# Swaps in a minibinder against a Paenibacillus DUF2087 domain-containing protein

Target sequence: MNSKLNHFLDKDRKLRSWPAKRSNQRIVLEHLSTNFAEGVEYTEAEINELIKENHTFNDHCFLRRELVDNRLLGRTGDGSRYWKLPLPADREPS

Starting minibinder, 88 residues: SLKFKELLEEEKKEAEEDGDEFDEEDAEEVVRSIMNIEFAEKLMDELGLSEEDKEEFMEPFIRQAHQASEREIVEMVEAFIEFKKKQQ

Co-folded model of the target and the binder:
């Protein structure tokens, strides 16, 4: 577990605050992505439910977008299906 | 304030007890967010806003709560109320 996360999580390990720093934003998104199973395709509603269960501030649409933009979730062009992407060993510049 | 220092000390104690890294800047940011969210919630309750209106105010505010002052929060809530009145 990344110890920098502890300030941004509550006791139930749900995200309680969106970090101001971009490096911290990446870390909390990686934590949030641990709630998704590899090799599973999700509907948008299923992804939304998982995100809702794992943060406290009712902002699941924002978090879903951040997960996609940070390459932690993949999706179809029409948004009908989502799937977990593997965590990179190094950050990709593009 | 005294509550800010108490909450920050609690974050430090919890990190030490759990063997976690303590980053004062990150901890201060989180404590500011918590206190400012509580202040905004209490203010909106005192002003009689509905639960729906409180949720509407909070959604964009939560992401920026760490950087607001109490004066700015009062101004933001007052502006929100004015905006809602004009929607009639």

The site on this DUF2087 protein combined aromatic side chains (H7, F8, W18, F57, F62) with basic ones (K4, R16, K21) and the acidic D59. The binder's first two helices and their connecting loop met the target between K4 and N24, while its third helix reached the target's W18, A20, F57, D59 and F62. All structures and binding changes described here were computed, not measured.

## F22→P/E59→R

Under F22→P/E59→R, predicted affinity for the target went down. The binder's loop residue F22 had rested against target H7, and E59 in helix 3 had sat near the like-charged target D59. The variant could not be placed reliably. Proline may have distorted the loop, but neither swap was tested alone.

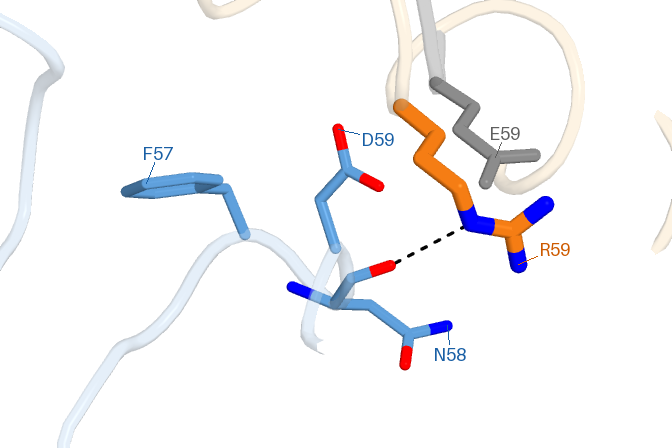
E59→R beside target F57, N58 and D59, with the old side chain gray, the new one orange and target residues blue. The close-ups each come from a single predicted structure, whose polar contacts are dashed; only those that persist from model to model count as bonds in the text.

## V30→F/A65→G

Against the running best, still the starting design, V30→F/A65→G likely lost on predicted binding. V30 in helix 2 had nestled against target H7 and F8, while A65 in helix 3 had no lasting contact. The modelled complex was uncertain; crowding by phenylalanine and helix loosening by glycine were both plausible.

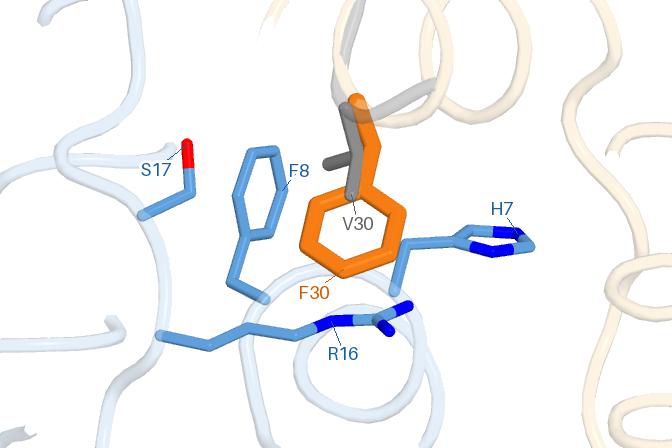
V30→F, laid onto the earlier pose, with target H7, F8, R16 and S17.

## D20→M/D23→G

With D20→M/D23→G, the binder's modelled hold was looser. In its loop, D20 had touched target N6, and D23 had made a salt bridge to target K4 and a backbone hydrogen bond to H7. No dependable pose emerged. Glycine cannot form that bridge and may also have made the loop too mobile.

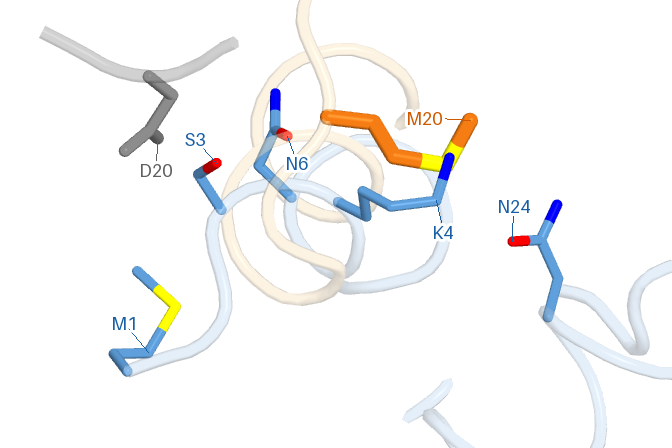
D20→M, laid onto the earlier pose, near target S3, K4 and N6.

## V30→F/K42→R/E75→R

Under V30→F/K42→R/E75→R, computed affinity fell. Neither K42 in helix 2 nor E75 in helix 4 had steadily touched the target, and the variant's placement was unresolved. This second loss involving F30 suggested that an aromatic ring fitted poorly where valine had met target H7 and F8.

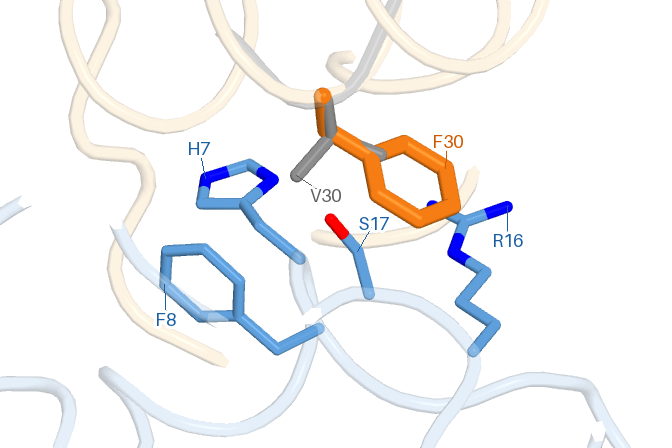
V30→F, overlaid on the earlier pose, among target H7, F8, R16 and S17.

## E25→D/I62→M

Against the running best, E25→D/I62→M was predicted to lose on binding. E25 in helix 2 had paired with target K21, and I62 in helix 3 had leaned on target F57. Aspartate shortens the acid's reach and methionine is more flexible than isoleucine, but without a trustworthy pose the cause stayed open.

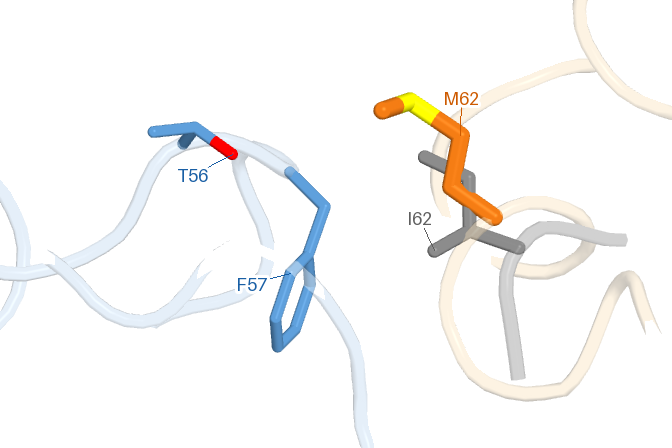
I62→M beside target T56 and F57.

## E11→T/D20→L/D26→Q

The swaps E11→T/D20→L/D26→Q loosened the predicted hold. E11 in helix 1 had hydrogen-bonded to target H7 and paired with R16, D20 had touched target N6, and D26 in helix 2 had bridged to target K4 and K21. The new arrangement was uncertain, though losing the acid facing R16 may have contributed.

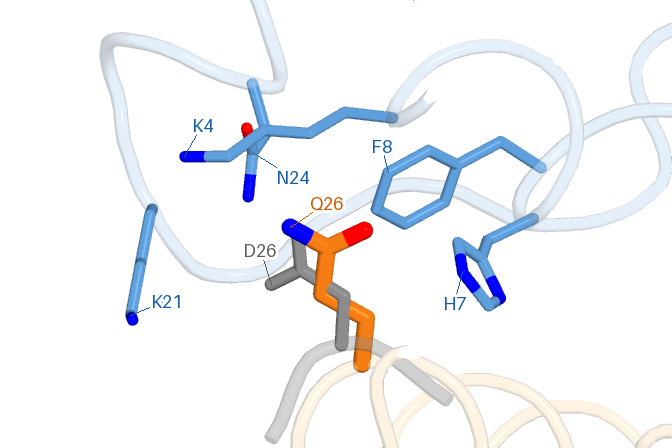
D26→Q among target K4, H7, F8, K21 and N24.

## E25→G/I34→D

Under E25→G/I34→D, expected affinity went down, leaving the starting design as the running best. Both swaps lay in helix 2: one removed the acid paired with target K21, the other a nonpolar side chain that grazed target R16. No convincing complex formed, and either swap might have destabilized the helix.

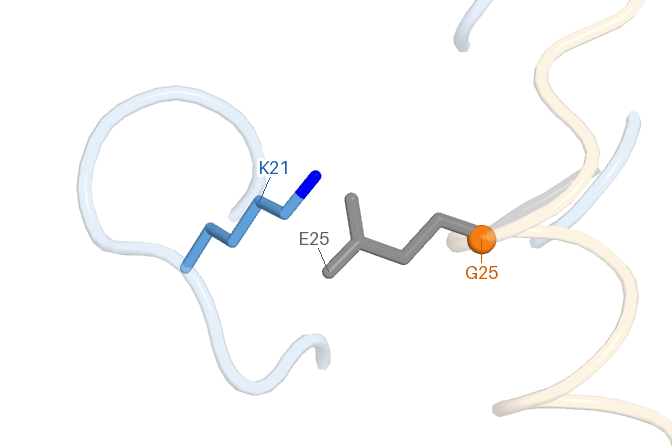
E25→G beside target K21.

## E14→K/D20→Y/D26→I

Against the running best, E14→K/D20→Y/D26→I won by a wide margin on predicted binding, and all three swaps were carried forward. The binder's Y20 spread across target S3, N6 and H7, where aspartate had met only N6. Its I26 gave up salt bridges to target K4 and K21 and a hydrogen bond to N24, settling against K4, H7 and F8. Burying this surface probably outweighed the lost polar contacts, although no swap was isolated.

In helix 1, E14 had brushed target K11, whereas K14 sat near the like-charged target R16, no obvious advantage. Elsewhere, the binder's D23 closed against target H7 as E11 and F22 eased away from it.

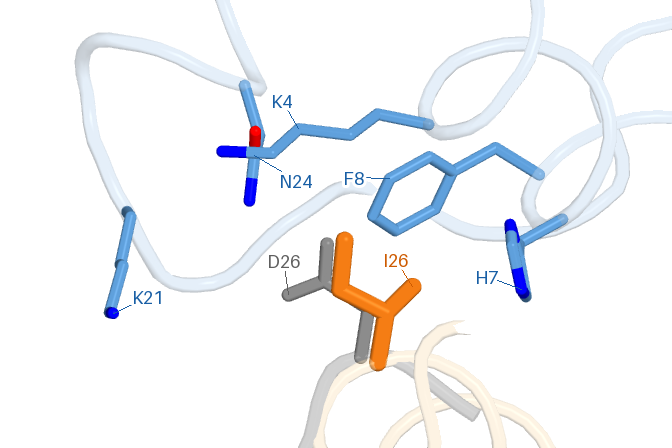
D26→I among target K4, H7, F8, K21 and N24.

## E59→R/E70→R

With E59→R/E70→R, the modelled hold was tighter, and both swaps were kept. The binder's R59 lay against target D59, replacing an acid that had faced another acid. Position 70 in helix 4 had no stable contact before or after, so relief of repulsion at 59 was the likelier explanation. This also cast suspicion on proline in the earlier F22→P/E59→R variant.

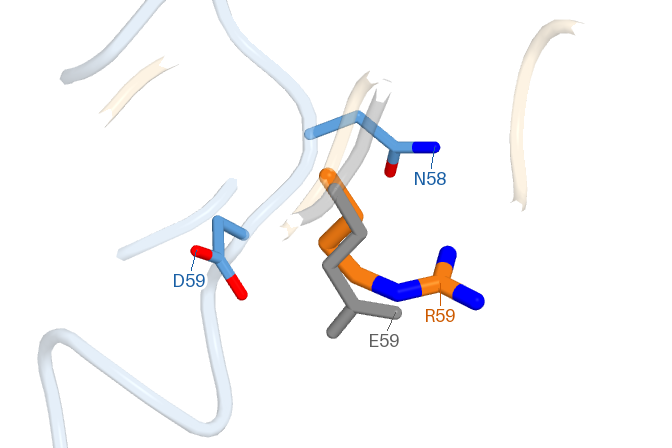
E59→R beside target N58 and D59.

## D18→E/H66→S

Under D18→E/H66→S, predicted affinity went up, and this variant became the running best. E18 in helix 1 just reached target K11, where aspartate had no steady partner. In helix 3, S66 largely withdrew from target A20 and the neighboring Q67 took up that contact. The binder's K14 also gained packing against target D10 and R16, so the benefit may have been indirect.

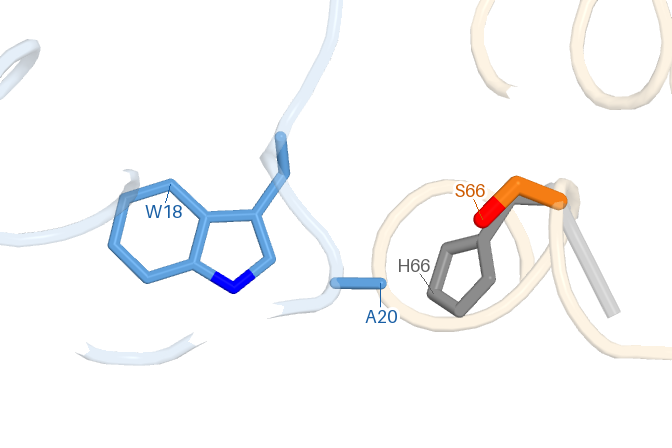
H66→S beside target W18 and A20.

## E11→L/E21→L

Against the running best, E11→L/E21→L lost heavily on predicted binding. The binder's E11 had formed a salt bridge with target R16, and loop residue E21 had skimmed target S3 and H7. Neither leucine kept a contact, and the binder's K14 came off R16. The acid at 11 may have helped those positive side chains sit together.

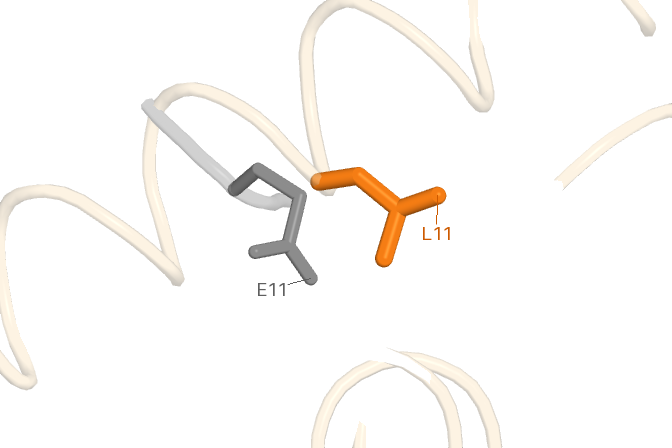
E11→L, with the old binder laid onto the new pose and no target residue close enough to draw.

## I26→D/V30→F/R59→K

The swaps I26→D/V30→F/R59→K left the computed hold much looser. The binder's D26 hydrogen-bonded to target N24 but lost isoleucine's packing against K4. F30 met target R16 and S17 instead of F8, and K59 lacked arginine's hydrogen bond to the target's N58 backbone. Poorer nonpolar coverage around target H7 and F8 was a likely cost, despite a regained salt bridge from binder D23 to target K4.

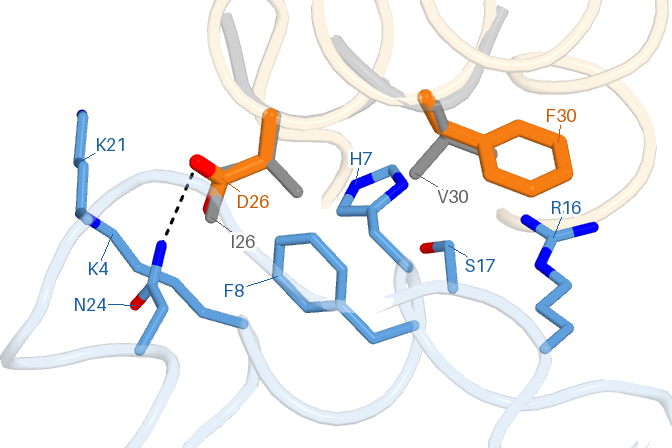
I26→D and V30→F with target K4, H7, F8, R16, S17 and N24.

## D23→H/E25→W/E29→K

Under D23→H/E25→W/E29→K, expected affinity dropped sharply. The binder's D23 had held target H7, E25 had paired with target K21, and E29 in helix 2 had hydrogen-bonded to the target's A20 backbone. The variant found no reliable placement. Removing three acids and adding a lysine probably suited this basic surface poorly.

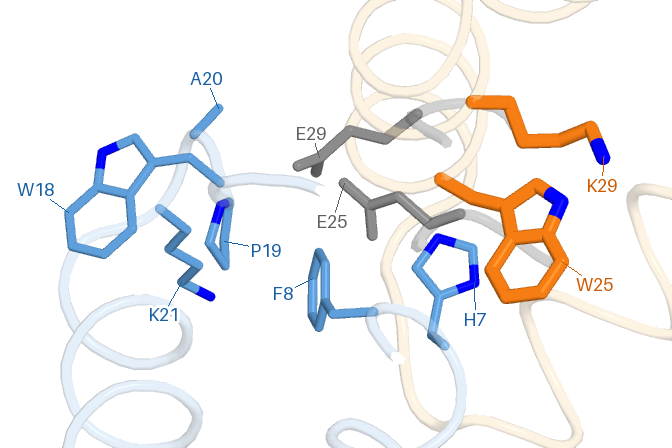
E29→K and E25→W near target F8, W18, A20 and K21.

## F22→L/R59→K

Against the running best, F22→L/R59→K likely tied on predicted binding and was not adopted. In the binder's loop, leucine grazed target H7 just as phenylalanine had. K59 stayed against target N58 and D59 without the backbone hydrogen bond, suggesting that positive charge mattered more there than arginine's particular geometry.

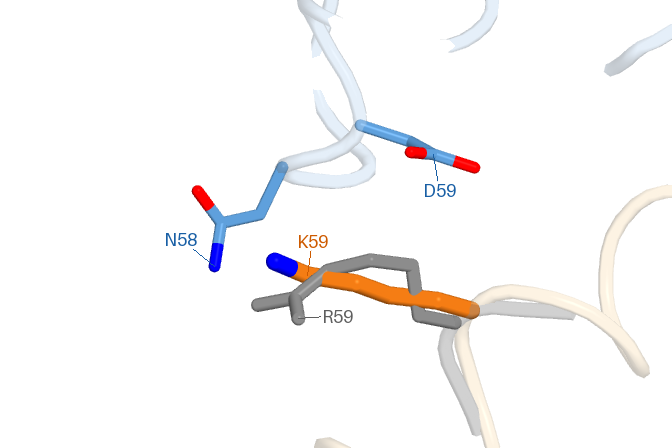
R59→K beside target N58 and D59.

## E11→N/E25→F

With E11→N/E25→F, the modelled hold was far looser. The swaps removed the binder's salt-bridge partners for target R16 and K21, and the complex could not be modelled with confidence. Neither replacement carries a charge, so lost electrostatic pairing was a reasonable inference.

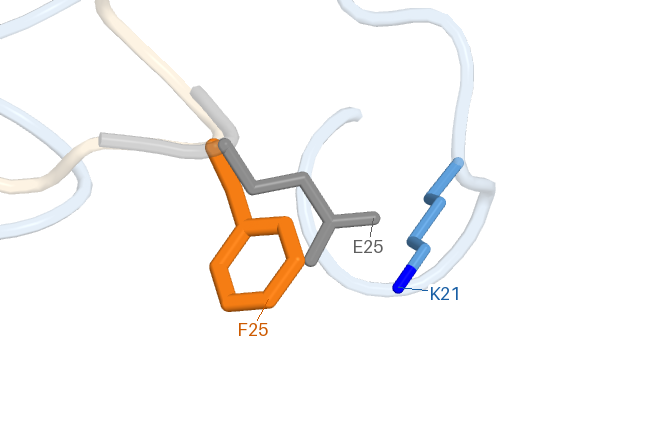
E25→F, laid onto the earlier pose, beside target K21.

## K14→V/E25→W/I26→E

Under K14→V/E25→W/I26→E, predicted affinity fell steeply. The binder's K14 had hydrogen-bonded to the backbone of target N6 and L9, and E25 had paired with target K21; neither replacement kept a steady contact. E26 still met target K4, H7 and F8 and added a hydrogen bond to N24, but partly burying its charge may have been costly.

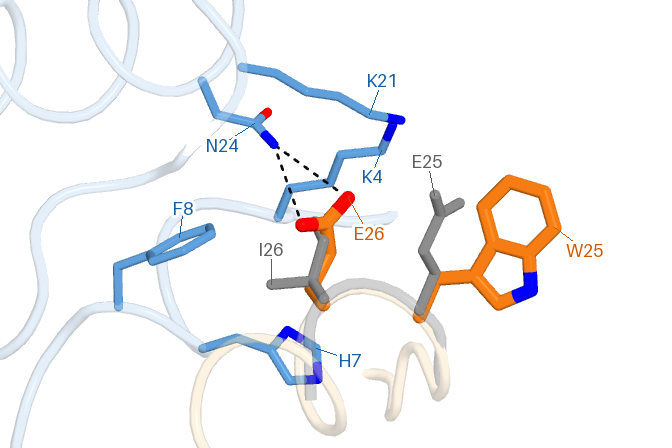
I26→E and E25→W among target K4, H7, F8, K21 and N24.

## E21→K/V30→L

Against the running best, E21→K/V30→L was predicted to lose badly on binding. Binder position 21 still only skimmed target S3 and H7. L30 lost valine's contact with target F8 and merely brushed H7, R16 and S17, while binder K14 slipped off target D10. As with phenylalanine, a larger residue at 30 seemed to fit poorly, although the charge reversal at 21 could also have contributed.

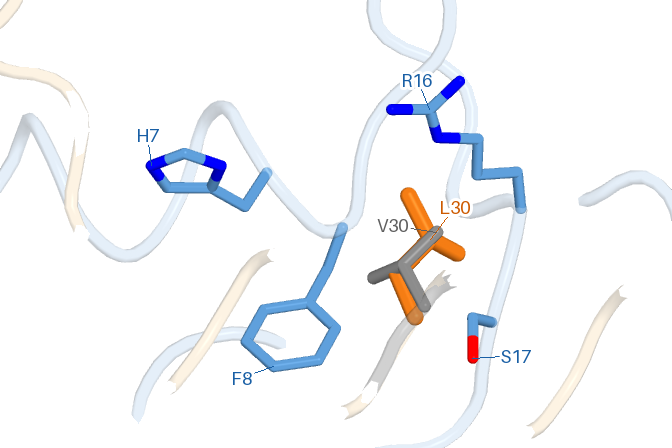
V30→L among target H7, F8, R16 and S17.

## The best design and what the target wants

The best design carried E14→K/D18→E/D20→Y/D26→I/E59→R/H66→S/E70→R. Its predicted binding was far better than the start's, with a confidently modelled interface.

Final sequence: SLKFKELLEEEKKKAEEEGYEFDEEIAEEVVRSIMNIEFAEKLMDELGLSEEDKEEFMRPFIRQASQASRREIVEMVEAFIEFKKKQQ

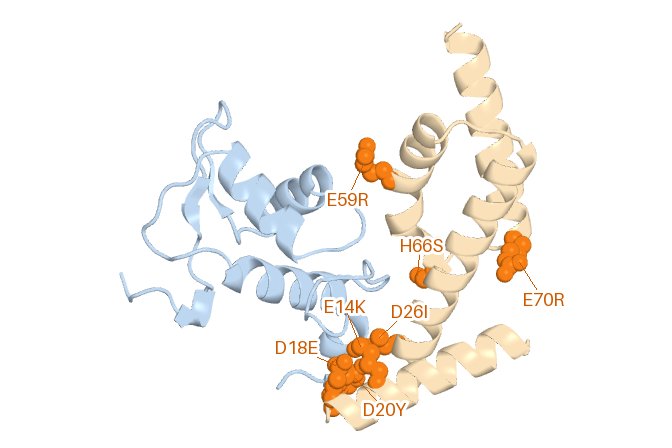
The whole final complex, with the target pale blue, the binder pale orange and side chains that differ from the start as orange spheres.

The predictions favored nonpolar coverage of the target's S3 to F8 stretch: an aromatic ring at binder position 20, isoleucine at 26 and a compact valine at 30. Around that patch, they favored keeping the binder's acids, with E11 facing target R16, D23 at H7, E25 facing K21 and E29 at the A20 backbone. The binder's K14 reached the backbone of target N6 and L9. Along helix 3, the preferred arrangement put arginine or lysine at 59 and R63 beside target D59, I62 against target F57, and Q67 against target A20.

The predictions disfavored variants that enlarged binder position 30, returned an acid to 26, put proline at 22, or replaced the acids at 11, 23, 25 or 29. Every variant combined swaps, so these preferences remain inferences, best supported where they recurred, at 11, 25, 26 and 30.